The target is a MarR family transcriptional regulator from Amycolatopsis.

Target sequence: MVEQRLSGALGINATDLAAMEHLTTDGPLTAKELADRLRVSTAASTHIVDRLEKAGHIVRRPHATDRRKVLVEPVAESMNQIFGHLHPLLRGVEDLVEALSPRDRDVVKAFLTDVVRIYTDTADSFPQG

Starting minibinder sequence: SEEEELIREGILVGALFLTWIIALLDPNSEEGEEKAERRKFRVLTPMSFHPLRVELYEEKRRQ

Here is the predicted structure of the unmutated complex.
Amino acid sequence: MVEQRLSGALGINATDLAAMEHLTTDGPLTAKELADRLRVSTAASTHIVDRLEKAGHIVRRPHATDRRKVLVEPVAESMNQIFGHLHPLLRGVEDLVEALSPRDRDVVKAFLTDVVRIYTDTADSFPQG
Amino acid sequence: SEEEELIREGILVGALFLTWIIALLDPNSEEGEEKAERRKFRVLTPMSFHPLRVELYEEKRRQ
């Protein structure tokens, strides 16, 4: 539920996010292989690939040994730019967590769990259409 | 309204970021394990592109 709402907020759906994860993790895939991983039809996979290519997140390239097959590959420059901008933020937060004692981590976890509940309760108070 | 939708979406993105921090604080709990599985679904998180993850991916492909 929350993940579906966040996917809408980012302008891509949950299946699009899953597709990017598979392409990043498992390397270049055909649209059929991606469809199998996502458990959707090949036609649905093709629509996902079209959407991601239009947004600049993937490219299509011919298969090295079978030019009739087309591989879908994530755009390394786009991923590096996104990750590079976020890397100092995420590294800094990771460093702060690592500096905390186990007892302090428990206190911070309890506090943030309550803050997240306030955030989600507030979001649920908005009209959702 | 579009303004209300944007504000709501910003709140949910904030909640996602805080949830990621919570998972860092307790990665070995039963809740941490569930959130780790949910993080796999969020492919655009920086943890997915960490250099160590790339090495593990390449090792898997050698088989």

All structures and binding outcomes described here are computed, not measured.

What does L25W, at the end of the binder's first helix, do? It makes a far poorer predicted binder. Leu25 nestles among the target's Val97, Arg105, Val108 and Lys109, whereas the tryptophan variant cannot be placed reliably. Valines and the carbon stems of arginine and lysine offer a greasy surface, probably with too little room for a double ring.

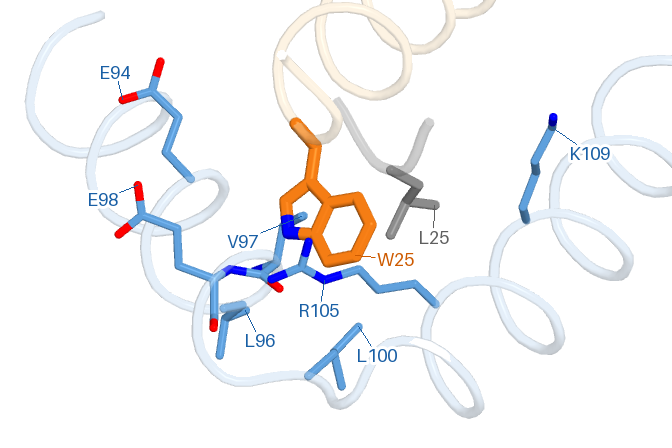
L25W, with the old side chain gray, the new one orange, and target residues including Val97, Arg105 and Lys109 blue. Throughout, dashed lines are the polar contacts of just the one model drawn; some don't hold up in repeat predictions, and the text doesn't count them.

How does a small side chain fare there, in L25A? This variant is much less likely to bind, by the model. Leucine's contacts give way to an uncertain docking. Alanine suits a helix, but its methyl group presumably cannot reach the target's valines.

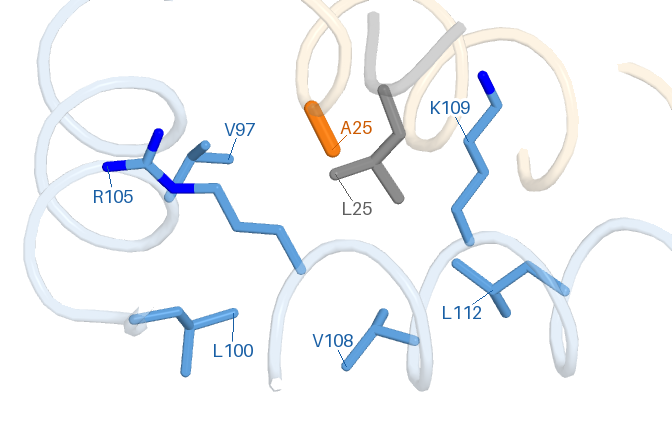
L25A beside target residues Val97, Val108 and Lys109.

And a polar one, in L25S? Predicted binding is again far weaker, with no dependable arrangement on the target. Serine is short and its hydroxyl prefers water, so it likely replaces none of leucine's hydrophobic packing. Leu25 stays.

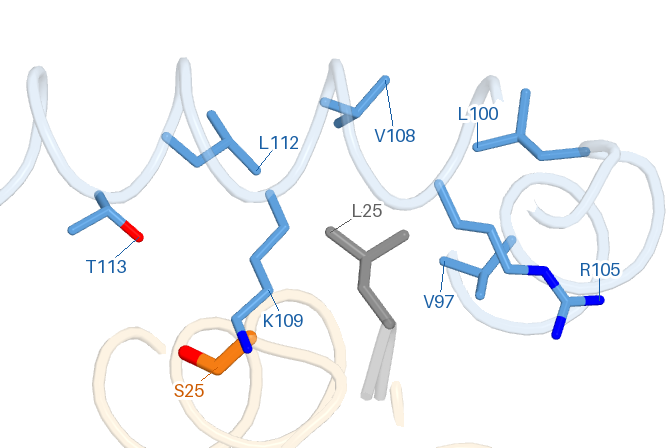
L25S with the target's Val97, Arg105 and Val108.

What happens one turn earlier, with I22F? The variant is far inferior by the score. The binder's Ile22 rests against the target's Lys109 and Leu112, and with phenylalanine the complex becomes uncertain. Both side chains are hydrophobic, which suggests that the ring's size or shape is the trouble.

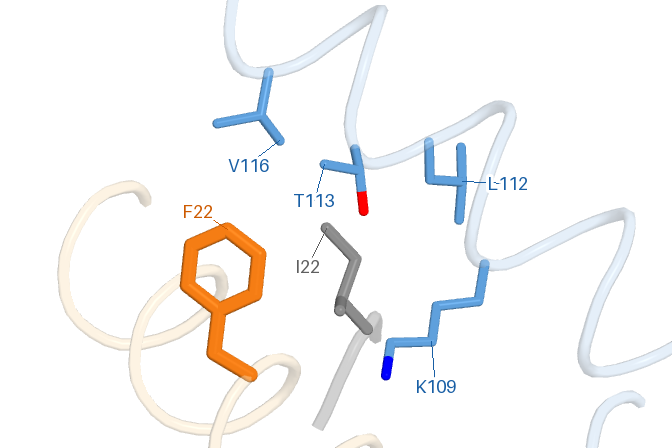
I22F near target residues Lys109, Leu112 and Val116.

What comes of R8F, early in the first helix? The variant is expected to be a weaker binder. Arg8 lies along Ala123, Phe126 and Gln128 near the target's C-terminus. A ring might seem a natural partner for Phe126, but no convincing placement emerges. Arginine's flexible stem and polar tip may suit this edge better.

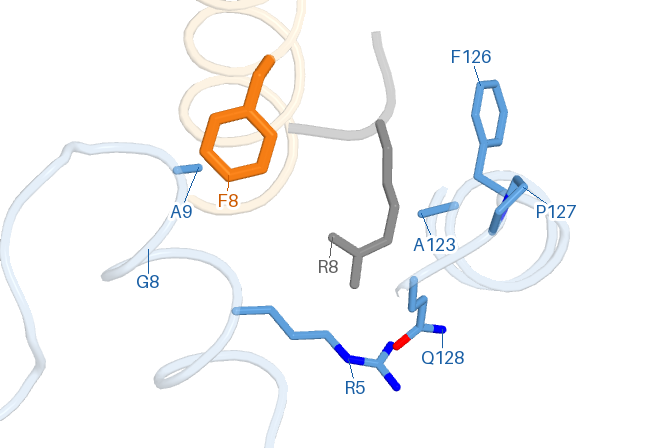
R8F with the target's Ala123, Phe126 and Gln128.

Does R53K, in the second helix, make a difference? Predicted binding is about the same. Arg53 hydrogen-bonds to the target's Thr25, while lysine only grazes neighboring Thr24 as the binder shifts. That hydrogen bond appears dispensable, but the change brings no advantage and is not kept.

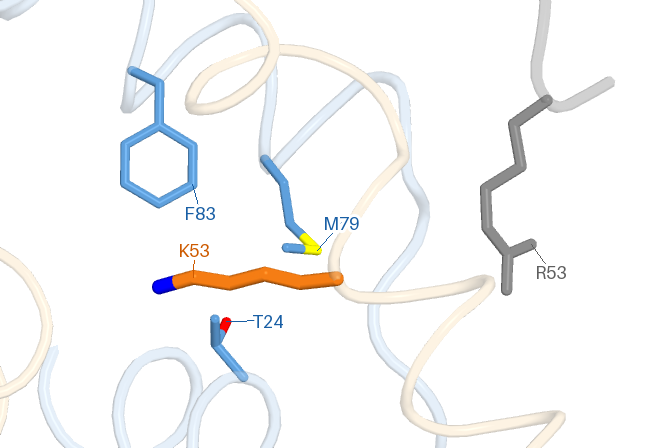
R53K near target residues Thr24, Met79 and Phe83.

What does I21K do in the first helix? It yields a much poorer predicted binder. Ile21 meets the target's Val93 and Leu112, and the lysine variant has no well-defined bound position. Burying a charge between these nonpolar side chains is probably too costly.

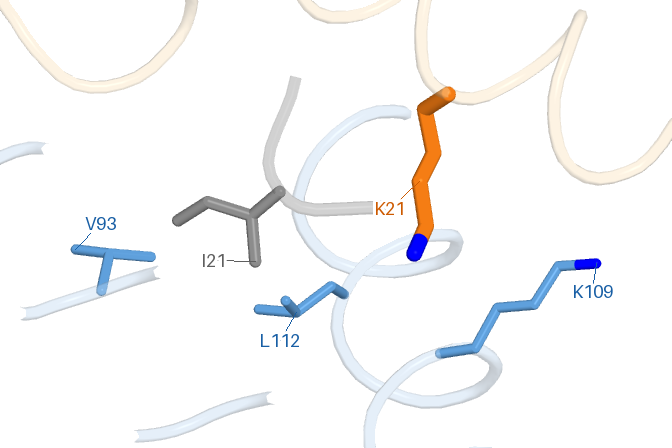
I21K beside the target's Val93, Lys109 and Leu112.

How about S29Y, in the loop between the binder's helices? The score puts it level with the parent, the best design so far. Serine and tyrosine alike only brush the target's Lys109. The binder shifts, and its Phe49 picks up the target's Met20, Glu21 and Ile82, without net benefit. Ser29 remains.

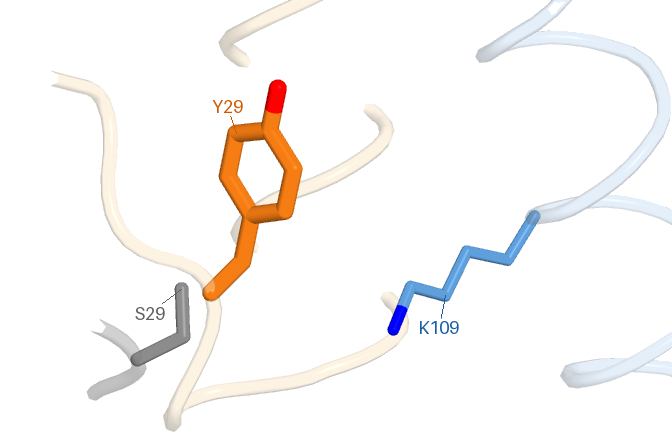
S29Y and the target's Lys109.

What follows from L12P, midway along the first helix? By the model, the variant is less likely to bind. Leu12 touches the target's Arg5, Leu6 and Ala123, while proline leaves the docking unresolved. Proline lacks the backbone hydrogen needed for helical bonding, so it may distort the helix as well as remove packing.

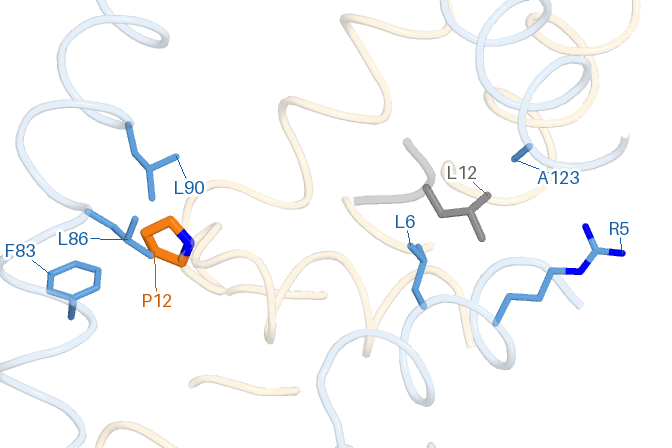
L12P with target residues Arg5, Leu6 and Ala123.

What if the binder's Arg8 is shortened, in R8S? Predicted binding is weaker. The contacts with the target's Ala123, Phe126 and Gln128 give way to an unreliable placement. Since both a small polar residue and a large aromatic one fall short, neither polarity nor bulk alone seems sufficient.

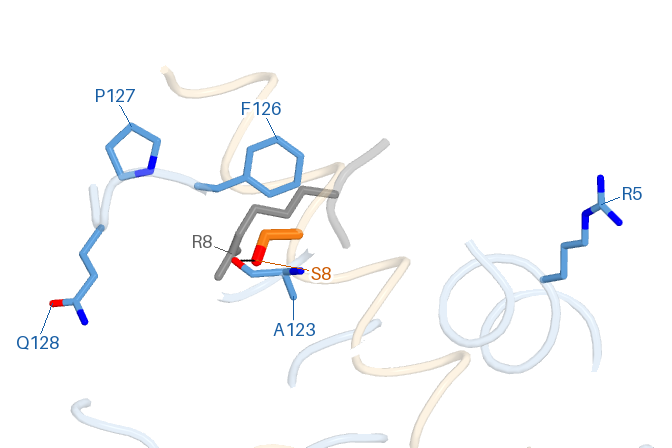
R8S near the target's Ala123, Phe126 and Gln128.

What is the effect of L16W, also in the first helix? The variant is about as likely to bind as the parent, by the model. Leu16 only skims the target's Leu6, and tryptophan finds no lasting partner as the binder repositions. This position seems to contribute little, and leucine is retained.

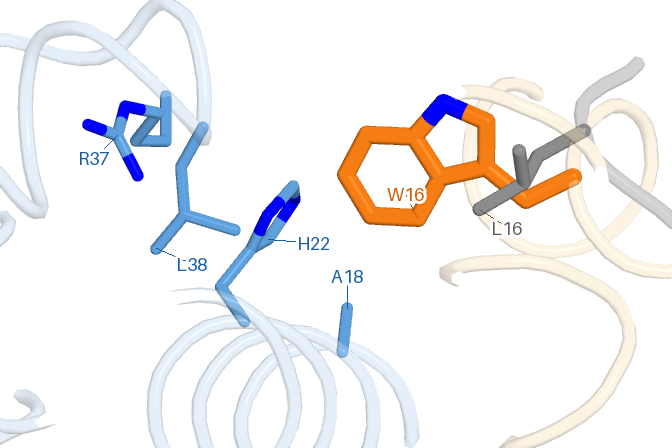
L16W with target residues Ala18, His22, Arg37 and Leu38.

How does I7E, near the start of that helix, turn out? The variant is a far better predicted binder and becomes the parent. Glutamate leans on the target's Phe126 as isoleucine did, but the binder settles differently. Its Leu18 gains the target's Val115, its Lys40 forms a salt bridge with the target's Glu94, and its Ser48 meets the target's Phe83, while its Glu4 leaves Phe126. The benefit may come from this wider adjustment, though the local contact does not explain why it happens.

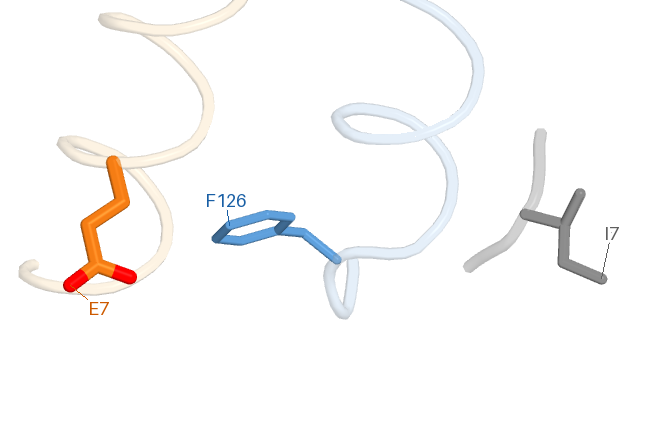
I7E beside the target's Phe126.

What does I21E do to this new parent? The result is expected to be a much weaker binder. Isoleucine's fit against the target's Val93 and Leu112 is replaced by no trustworthy complex. Charges of both signs have now fared badly here, pointing to a need for nonpolar packing.

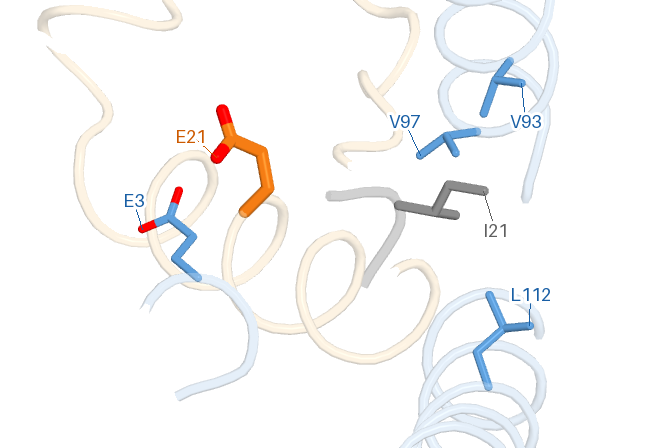
I21E with target residues Val93, Val97 and Leu112.

How does the binder respond to R8M? It is far inferior to the parent by the score. Arg8 now contacts the target's Ala123 and Phe126, and with methionine the binding geometry is in doubt. Methionine is long and flexible but uncharged, so arginine's combination of reach and a charged, hydrogen-bonding tip may be what all three replacements lack.

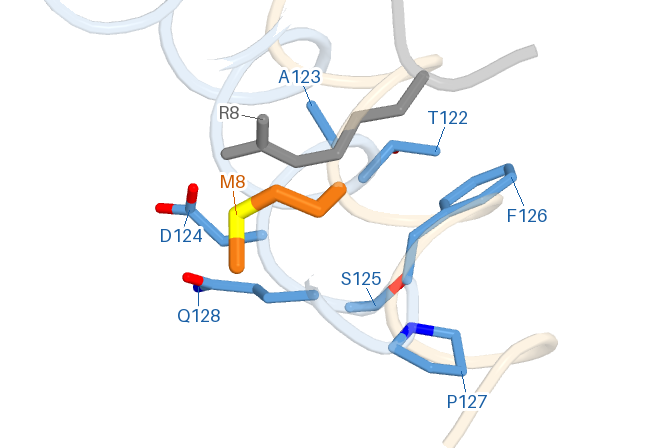
R8M near the target's Ala123, Asp124 and Phe126.

What about P46D, within the second helix? Predicted binding is stronger, and the change is carried forward alongside I7E. Pro46 has no consistent target partner, and aspartate sits near the target's Glu21, a pairing that should repel. Elsewhere, the binder's Phe17, Ile22 and Val43 gain contacts with the target's Leu89, Val116 and Leu90, respectively. Removing proline may let the helix form more regularly and outweigh the repulsion, so aspartate itself need not be ideal.

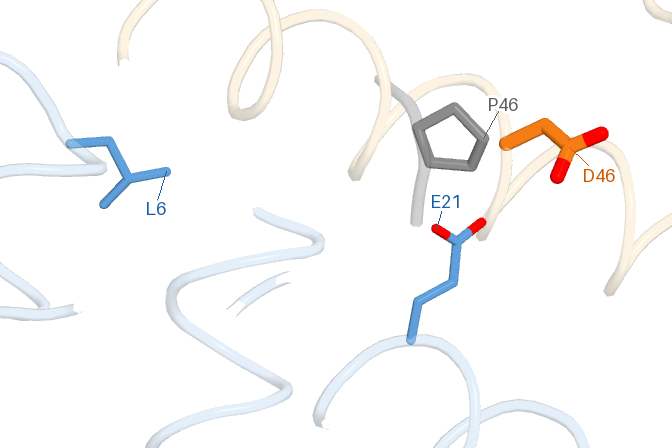
P46D with target residues Leu6 and Glu21.

Back at the end of the first helix, what does L25Y bring? The model finds this variant much less likely to bind. Leucine's seat among the target's Val97, Arg105, Val108 and Lys109 has no reliable counterpart with tyrosine. Larger and smaller replacements all lose heavily, suggesting a site closely matched to leucine.

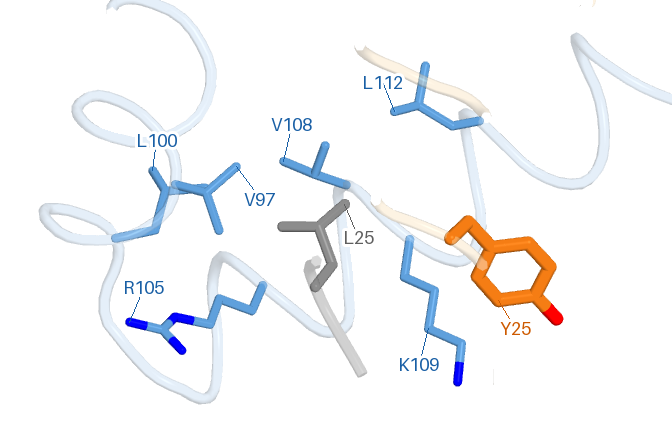
L25Y among the target's Val97, Arg105, Val108 and Lys109.

What happens when F17M removes a ring from the first helix? Predicted binding is essentially unchanged. Phe17 presses against the target's Leu89, Leu90 and Val93, which methionine scarcely reaches. Meanwhile, the binder's Thr45 gains the target's Thr24 and Thr25, and the binder's Ser48 hydrogen-bonds to the target backbone at Ile82. These gains may offset the looser fit. The parent keeps Phe17.

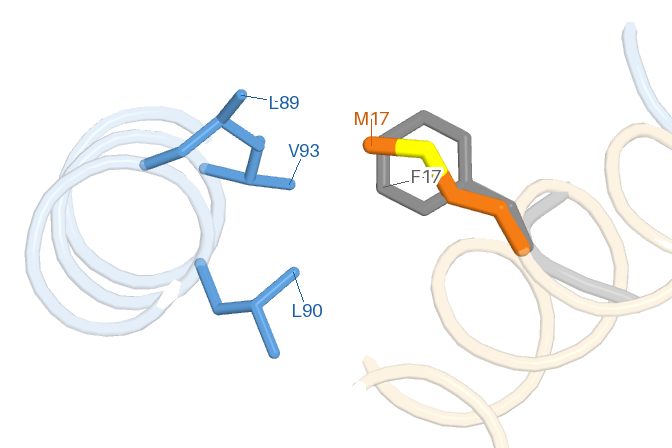
F17M beside target residues Leu89, Leu90 and Val93.

How does L56A, late in the second helix, compare? It is roughly equal to the parent by the score and is not adopted. Leu56 contacts the target's Ser7, Ala14 and Leu17, of which alanine keeps only Ala14. The binder's Phe17 and Ser48 also lose the target's Val93 and Phe83, respectively. The contacts do not explain why these losses cost so little.

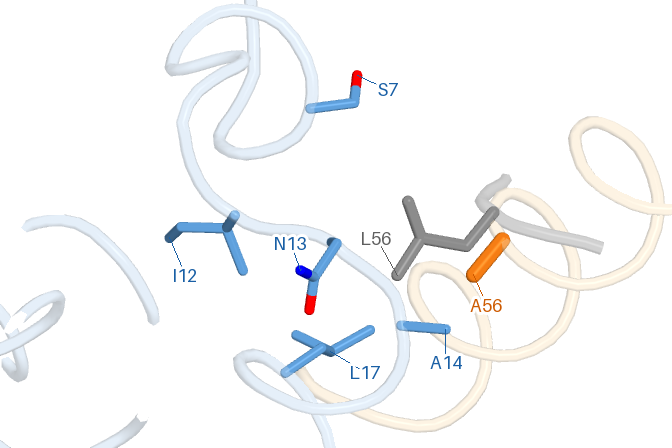
L56A with the target's Ser7, Ala14 and Leu17.

What does shortening the binder's Glu7 do, in E7D? It gives a comparable predicted binder, so glutamate stays. Aspartate still meets the target's Phe126, and the binder's Glu55 adds a contact with the target's Gln4. Either acid serves, which suggests that exact length matters little here.

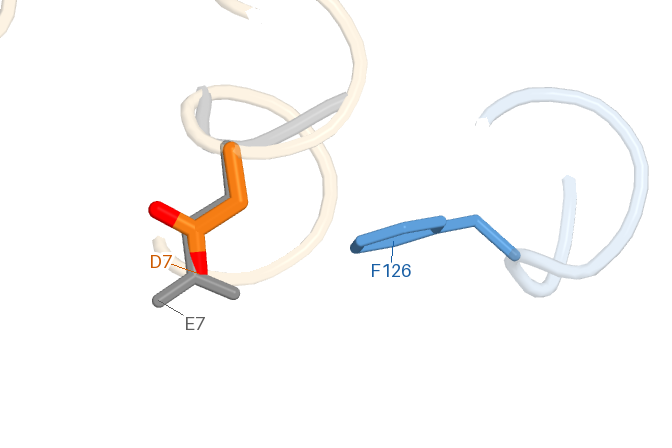
E7D next to the target's Phe126.

The best design overall combines I7E and P46D. It has a confidently modelled interface and is expected to be a far stronger binder than the starting design.

Final sequence: SEEEELEREGILVGALFLTWIIALLDPNSEEGEEKAERRKFRVLTDMSFHPLRVELYEEKRRQ

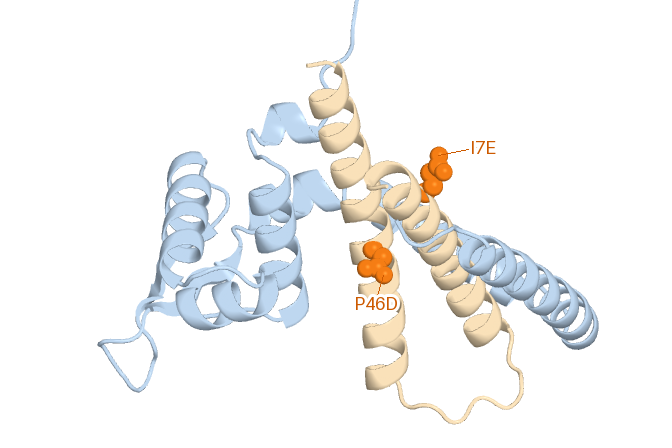
The final complex, with the target pale blue, the binder pale orange, and the side chains changed by I7E and P46D as orange spheres.

For this target, the predictions favor a helix that lays well-fitted hydrophobic side chains against the target's Val93, Val97, Val108 and Leu112. On the binder, that means leucine at 25 and isoleucine at 21 and 22. Near the target's Ala123 and Phe126, they favor an acid at binder position 7 and arginine at 8, which in the final model hydrogen-bonds to the Ala123 backbone. The binder's Ile11, Leu18, Trp20 and Leu24 extend this face, while its second helix contributes packing from Leu44, Phe49 and Leu52 and a salt bridge from Lys40, though no variant tests these residues.

That second helix does better with aspartate than proline at 46, and binder positions 16, 17, 29, 53 and 56 each tolerate the one replacement tried. The changes to avoid, by the model, are a charge at 21, an aromatic ring at 22 or 25, a small residue at 25, proline at 12 and the loss of Arg8.